# A nanobody against a helical site on a TIGR01244 family phosphatase

A single leucine, carried on a helix between a histidine and a glutamate, lies at the heart of this binding site. The target is a TIGR01244 family phosphatase from Pseudomonadota, possibly one domain of the full protein, and the binder is a 115-residue nanobody. All structures and binding effects described here come from computation rather than measurement.

Target sequence: MSFQQLSSNFAVAGQISVEDLTPIAQAGFKSIICNRPDNEGPDQTNFSIIENAAKALGLQTRYLPAISGQVSSDHGHAMALLLKELPGPVLAYCRSGARSTNIWQLAQQSDSL

Starting nanobody: QVQLVESGGALVQPGGSLRLSCAASGFTVSTATVRWYRQAPGKEREWVAGMIFRLGISSYEDSVKGRFTISRDDARNTVYLQMNSLKPEDTAVYYCNVLSRGNYWGQGTQVTVSS

Structure prediction before any mutation:
């Protein structure tokens, strides 16, 4: 699996599966944020399945879904709050990583307020 | 204009409970991003909890998780911070904060936890 580092403590990826979780944990991530709404596409592993398997590996998870094309400042505010709470490094994912990147960029802007 | 008024701070014994209120005007709490911060004497202000009501997303600092809960009363346009199992370390001035078109703060309410 591959991910894109956006900061020393935050990375994004496309859709992940249960098989990706061990490599994610071995890479040093402590938390996962899902930005993809359940049932968005075929062959998508829905969040509850990821959450349950991640728990067995000691990974924390949070669900912050954003509909494609509908990322807003509220998503940025939510991401900022979750990043204050969750142990880093954090991996966020959606279909391709693009929504997760956008939400993260909005979160950085809200921290300056 | 946005105005925030905190209330409910008091002196309580360790293990006690307290509910802080943040009465709001100039925006509707049910669609807001609301945060609680606290500042102990001689310390920097620190984040305690947050809620994005429109998304139903809440977040809590580790030391208060499971003890503090954010809620709202839409009829009174008021946000609450329920604080249970209070400890001396929770002693601080508590501030309500709203993110909207700007970043707005209340004037704070004092919470003192002492035997």
């Amino acid at each position: 699996m591959s991910f894109q580092q956006l900061s020393s403590n935050f990375a994004v990826a496309g859709q992940i599966s249960v098989e990706d979780l061990t490599p994610i944990a071995q890479a040093g991530f402590k938390s996962i944020i899902c930005n993809r709404p359940d049932n968005e596409g075929p062959d998508q592993t829905n969040f509850s399945i990821i959450e349950n398997a991640a728990k067995a590996l000691g990974l924390q998870t949070r669900y912050l879904p954003a509909i494609s094309g509908q990322v807003s400042s509220d998503h940025g505010h939510a991401m900022a709050l979750l990043l204050k709470e969750l142990p880093g490094p954090v991996l966020a994912y959606c279909r391709s990583g693009a929504r997760s990147t956008n939400i993260w960029q909005l979160a950085q802007q809200s921290d300056s307020l | 204009q946005v105005q925030l008024v905190e209330s409910g701070g008091a002196l309580v014994q360790p293990g006690g409970s307290l509910r802080l209120s943040c009465a709001a005007s100039g925006f509707t709490v049910s669609t807001a991003t609301v945060r609680w911060y606290r500042q102990a004497p001689g310390k920097e202000r620190e984040w305690v909890a947050g809620m994005i009501f429109r998304l139903g997303i809440s977040s809590y600092e580790d030391s208060v998780k499971g003890r503090f809960t954010i809620s709202r009363d839409d009829a009174r346009n008021t946000v609450y911070l329920q604080m249970n199992s209070l400890k001396p370390e929770d002693t601080a001035v508590y501030y309500c904060n709203v993110l909207s078109r700007g970043n707005y703060w209340g004037q704070g309410t004092q919470v003192t936890v002492s035997s």

Residues are numbered sequentially along each chain, not by an antibody scheme. Every mutation is in the binder, and each mutant is built on and compared with the reference, the best design up to that point.

The central leucine is target Leu81, which the starting binder surrounds with Arg35, Trp47, Ile52 and Ser59. Toward one end of the helix, binder CDR2 covers target Asp74 and His75, while binder Thr33 and Leu99 meet target His77. At the other end, binder Ser59, Tyr60 and Lys65 make polar contacts with target Glu85.

## CDR2 along the target helix

Where p.Gly50Asn is made, the binder's predicted affinity drops sharply. Gly50, in CDR2, only grazes target Leu81, and the asparagine mutant has no reliable docked position. Glycine has no side chain, so the likely problem is that an amide crowds the leucine and brings polar atoms against a nonpolar surface.

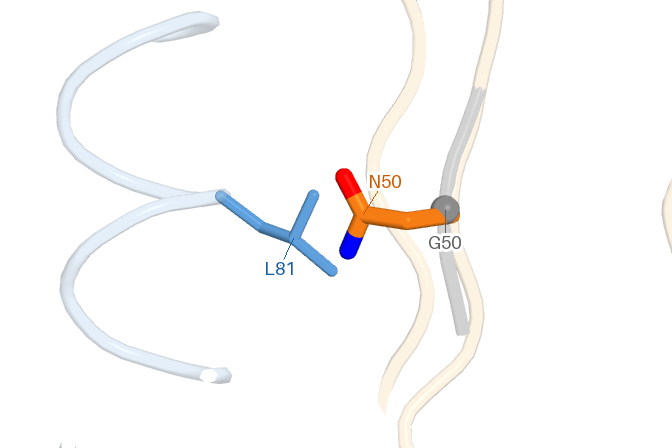
Binder p.Gly50Asn near target Leu81, laid onto the reference pose, with the old side chain in gray, the new one in orange and target residues in blue. These views use one predicted model apiece and draw its polar contacts as dashes; the text goes by what most predictions agree on, which may be fewer bonds.

Together, p.Ile52Val, p.Leu55Tyr and p.Ser59Pro render the binder much less potent at binding the target in the model. In the reference, Ile52 lies against target Asp74, His77, Ala78 and Leu81, and Leu55 against Asp74 and His75. Ser59 hydrogen-bonds to target Glu85 and the Leu81 backbone. The mutant does not dock convincingly. Tyrosine adds bulk and proline constrains the backbone, but no single mutation can be blamed.

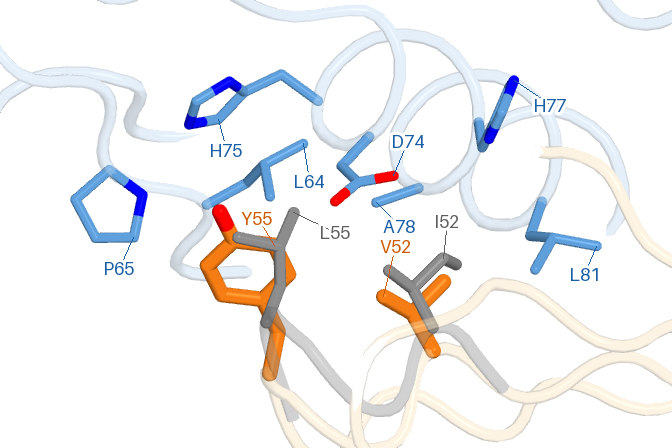
Binder p.Leu55Tyr and p.Ile52Val with target Leu64, Asp74, His75, His77, Ala78 and Leu81.

Set against the reference, the p.Leu55Gly mutant is predicted to bind far more weakly. The side chain that rests on target Asp74 and His75 is gone, and no dependable complex emerges. Leucine probably provides useful cover for this end of the helix, and glycine may also loosen the loop.

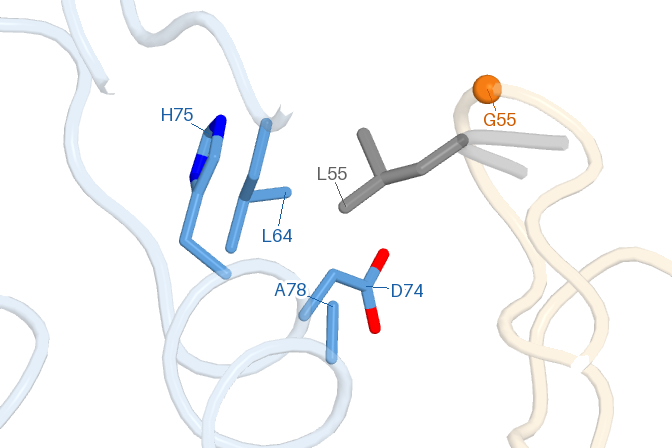
Binder p.Leu55Gly, laid onto the reference pose, with target Leu64, Asp74, His75 and Ala78.

With p.Ser59Leu, computed affinity falls steeply. Serine fits against target Leu81 while bonding to its backbone and to Glu85, whereas the leucine mutant finds no well-defined binding mode. Leucine lacks the hydroxyl and is considerably larger, and this mutant alone cannot say which difference matters.

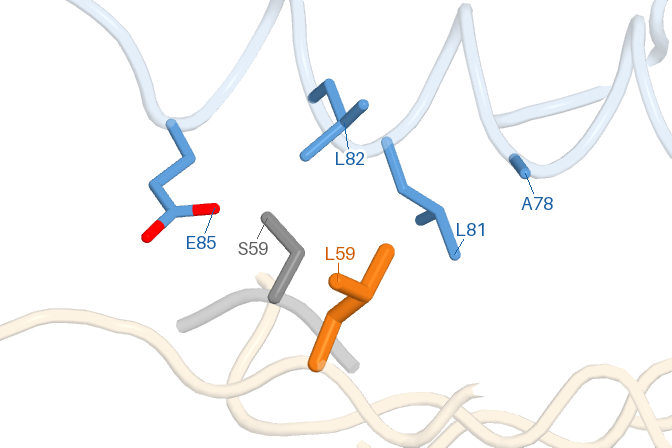
Binder p.Ser59Leu with target Ala78, Leu81, Leu82 and Glu85.

## Around target His77, Leu81 and Asp74

The mutation p.Leu99Asn renders the binder far less potent at binding, according to the prediction. Leu99, in CDR3, rests on target His77, which asparagine scarcely reaches. The binder shifts, losing both the hydrogen bond from its Thr33 to His77 and the packing of its Arg54 on target Asp74. A nonpolar side chain against the histidine ring appears to help keep the binder seated.

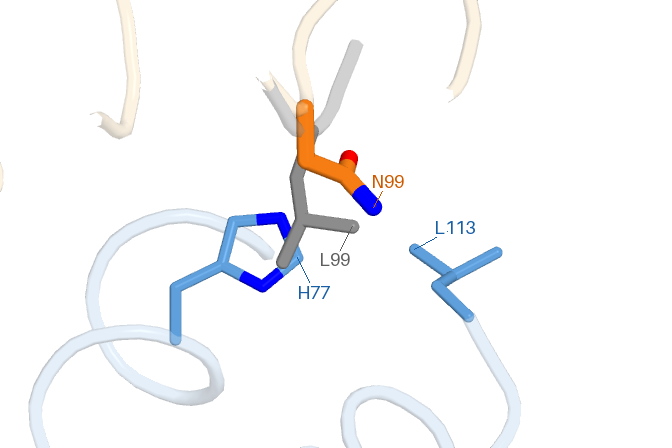
Binder p.Leu99Asn with target His77 and Leu113.

Between the p.Gly50Tyr mutant and the reference, the mutant is expected to be much the weaker binder. The glancing contact of glycine with target Leu81 gives way to a complex that cannot be placed with confidence. An aromatic ring could in principle pack on leucine, but there seems to be no room for one.

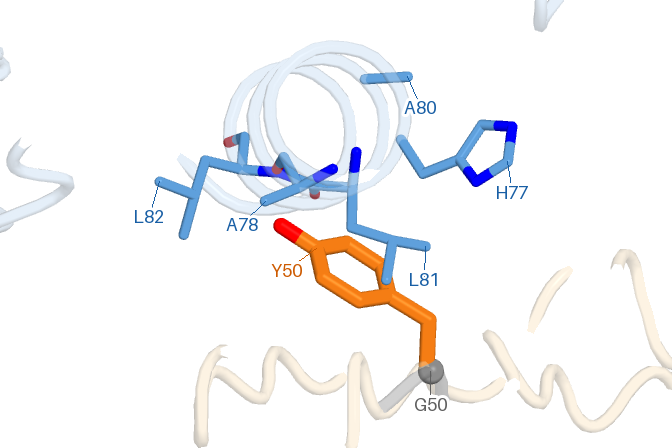
Binder p.Gly50Tyr, laid onto the reference pose, with target His77, Ala78, Ala80, Leu81 and Leu82.

Where p.Arg54Ser is made, modelled affinity declines. Arg54 packs on target Asp74 and forms a salt bridge with it, while serine offers a hydrogen bond instead. Farther off, the backbone hydrogen bonds from binder Ser58 to target Arg62 and from binder Tyr60 to target Glu85 disappear, and binder Lys65 approaches the like charge of Arg62. A short, neutral side chain seems a poor substitute for the reach and charge of arginine.

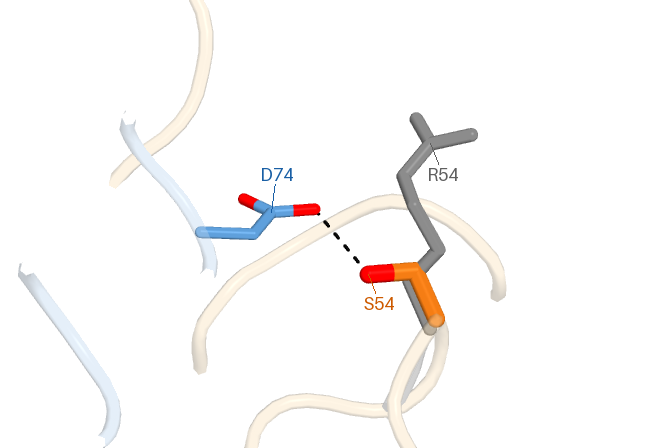
Binder p.Arg54Ser with target Asp74.

## The CDR loops and their target contacts

In combination, p.Thr33Val, p.Gly56Asn and p.Ile57Val render the binder more potent in predicted binding. Val33, in CDR1, still packs on target His77 but gives up the threonine's hydrogen bond. Position 56 has no lasting target contact as either residue. Val57 stays on target Ala78 and Leu82 but no longer reaches Leu64.

Elsewhere, binder Arg35 gains a hydrogen bond to the backbone of target Asp111, and binder Arg54 loses its packing on Asp74 while keeping the salt bridge. These changes do not clearly explain the gain, and none of the mutations can be credited alone. All three are carried into the new reference.

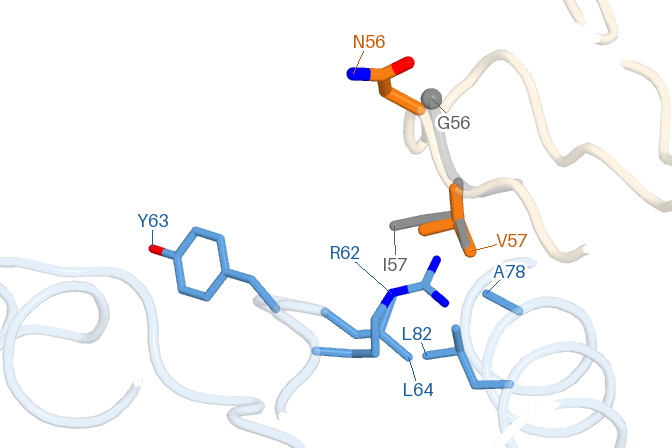
Binder p.Ile57Val and p.Gly56Asn with target Arg62, Tyr63, Leu64, Ala78 and Leu82.

Compared with this reference, the p.Ser59Arg mutant binds far more weakly in the computation. Serine sits against target Leu81 and Glu85 and hydrogen-bonds to both, but with arginine no credible docking is found. Although a positive charge might suit the glutamate, the similar result with leucine suggests that space is the limit.

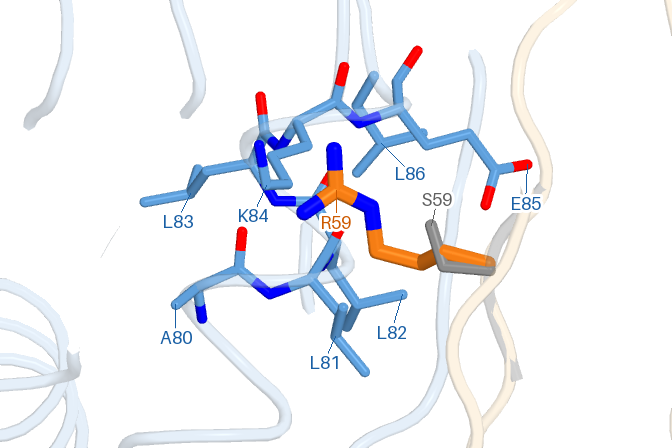
Binder p.Ser59Arg, laid onto the reference pose, with target residues Ala80 through Leu86.

Where p.Arg54Gln, p.Leu55Glu and p.Leu99His are made together, predicted affinity drops greatly. The original residues supply the salt bridge to target Asp74, the packing on Asp74 and His75, and the packing on His77, respectively. The mutant has no trustworthy pose. Removing a positive charge and adding a negative one beside an aspartate is plausibly unfavorable, but that cannot be separated from the change at position 99.

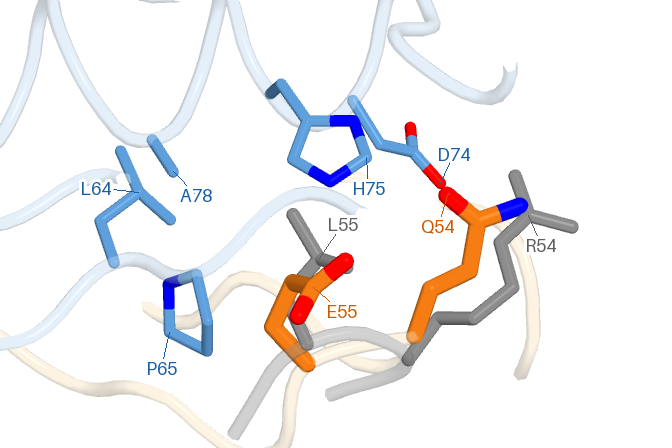
Binder p.Leu55Glu and p.Arg54Gln, laid onto the reference pose, with target Leu64, Pro65, Asp74, His75 and Ala78.

The mutation p.Ser100Arg renders the binder more potent at binding the target, as modelled. Neither serine nor arginine at this CDR3 position contacts the target consistently. However, binder Arg35 exchanges its hydrogen bond to the target Asp111 backbone for a salt bridge with that residue, and it packs on Leu81. Binder Asn103 also comes to rest on target Leu113. The benefit therefore looks indirect, perhaps arising from a change in how CDR3 sits. This mutant becomes the reference.

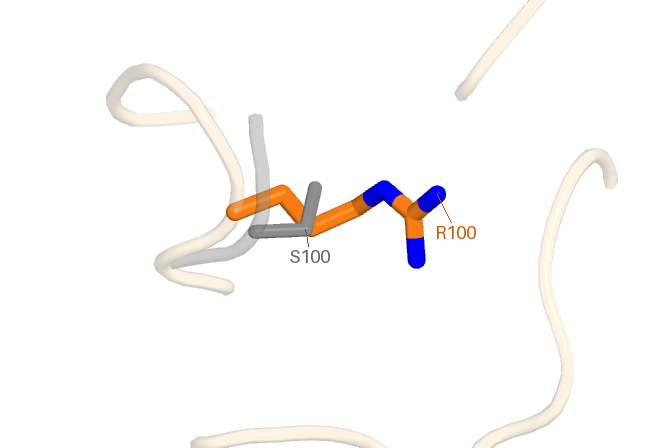
Binder p.Ser100Arg, with no target residue near enough to be drawn.

## CDR2 from target Asp74 to Glu85

Next to the reference, the p.Gly50Phe mutant is predicted to bind much more weakly. Glycine just brushes target Leu81, and phenylalanine leaves the binder without a reliable placement. Since this side chain is wholly nonpolar, bulk is a better explanation than polarity for the losses at position 50.

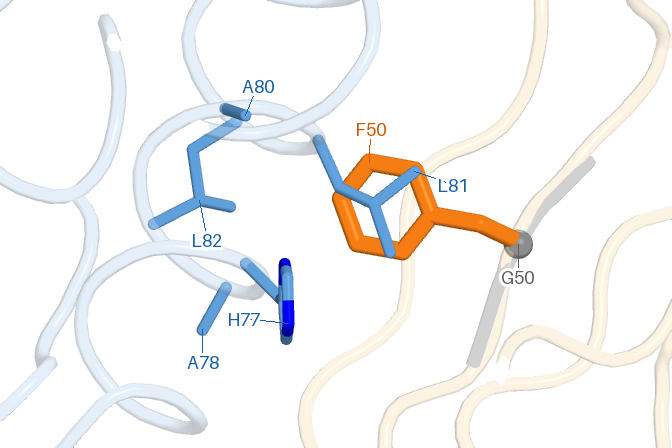
Binder p.Gly50Phe, laid onto the reference pose, with target His77, Ala78, Ala80, Leu81 and Leu82.

Where p.Ile52Val is made alone, computed affinity climbs. Valine keeps the contacts with target Asp74, His77 and Ala78 and drops the one with Leu81. A lost contact does not itself explain a gain, although the smaller branched side chain may fit the helix more comfortably. The result also suggests that the earlier mutant containing Val52 suffered from its other mutations, though its background differed. Val52 joins the reference.

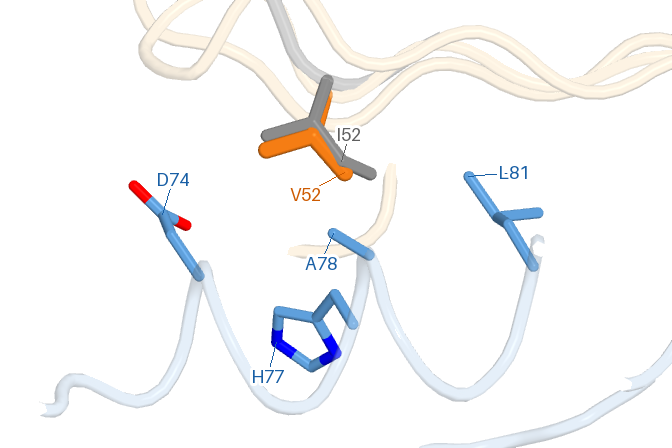
Binder p.Ile52Val with target Asp74, His77, Ala78 and Leu81.

In the prediction, p.Leu55Phe renders the binder less potent at binding. The ring keeps leucine's contacts with target Asp74 and His75 and adds Leu64, while binder Val57 gains Leu81. In exchange, binder Arg35 and Trp47 lose Leu81, and binder Val52 loses Asp74. The larger residue seems to win local contact at the expense of the fit elsewhere.

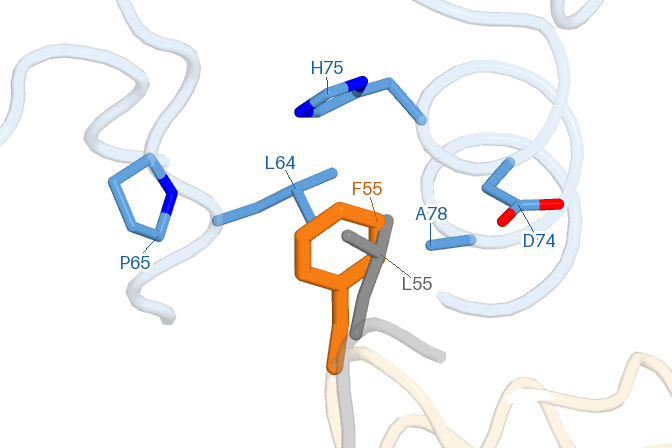
Binder p.Leu55Phe with target Leu64, Pro65, Asp74, His75 and Ala78.

Against the reference, the p.Gly50Val mutant is expected to bind far more weakly. Valine packs on target Leu81, which glycine hardly meets, and binder Val57 also reaches it. Binder Arg35 and Trp47, however, leave Leu81, with Arg35 bonding to the target Ser112 backbone and Trp47 packing on Leu113. Binder Val52 loses target Ala78. Even a modest side chain here apparently displaces the residues that enclose the leucine.

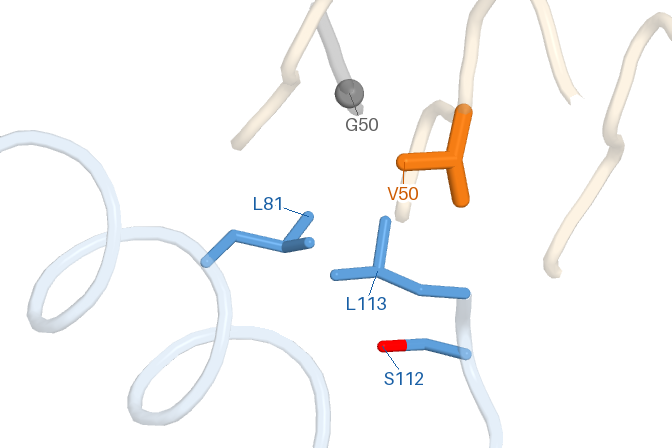
Binder p.Gly50Val with target Leu81, Ser112 and Leu113.

Where p.Ser59Ala is made, predicted affinity is essentially preserved. Alanine still packs on target Leu81 and Glu85 but makes neither of serine's hydrogen bonds. Taken with the leucine and arginine mutants, this implies that small size matters more than the hydroxyl. The reference keeps Ser59.

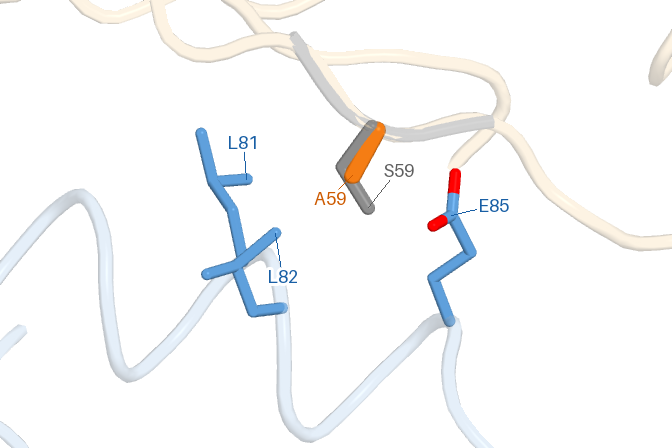
Binder p.Ser59Ala with target Leu81, Leu82 and Glu85.

## The whole interface

The best design overall carries p.Thr33Val, p.Ile52Val, p.Gly56Asn, p.Ile57Val and p.Ser100Arg. It is predicted to bind far better than the starting nanobody, and its interface is modelled with confidence.

Final nanobody: QVQLVESGGALVQPGGSLRLSCAASGFTVSTAVVRWYRQAPGKEREWVAGMVFRLNVSSYEDSVKGRFTISRDDARNTVYLQMNSLKPEDTAVYYCNVLRRGNYWGQGTQVTVSS

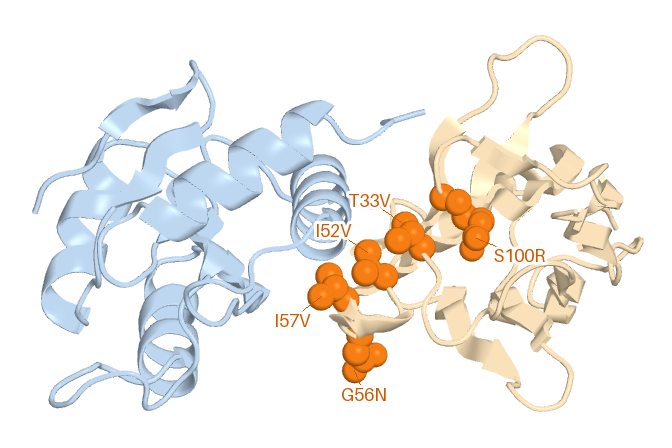
The final complex, with the target in pale blue, the binder in pale orange and the side chains that differ from the start as orange spheres.

The predictions favor a binder that leaves room for the target helix. Target Leu81 is enclosed by binder Arg35, Trp47 and Ser59, with glycine preferred at position 50 and either serine or alanine at 59. Valine is favored over isoleucine at position 52. Binder Val33 and Val57 cover target His77 and the Ala78–Leu82 surface, respectively, although their benefit is seen only as a group with Asn56.

Around this core, the predictions favor a positive Arg54 facing target Asp74, a medium-sized aliphatic Leu55 on Asp74 and His75, and a nonpolar Leu99 on His77. The final model also retains the backbone hydrogen bonds of binder Ser58 and Tyr60 and the salt bridge from binder Lys65 to target Glu85. Binder Arg35, Tyr37, Leu99 and Asn103 engage the target loop bearing Asp111 and Leu113, and Arg100 appears to help without a steady contact of its own.

The changes to avoid, on these predictions, are added bulk at binder positions 50 and 59, glycine or an aromatic ring at 55, loss of the arginine at 54, and a small polar residue at 99. A new contact is unlikely to help if it pulls Arg35 and Trp47 away from target Leu81.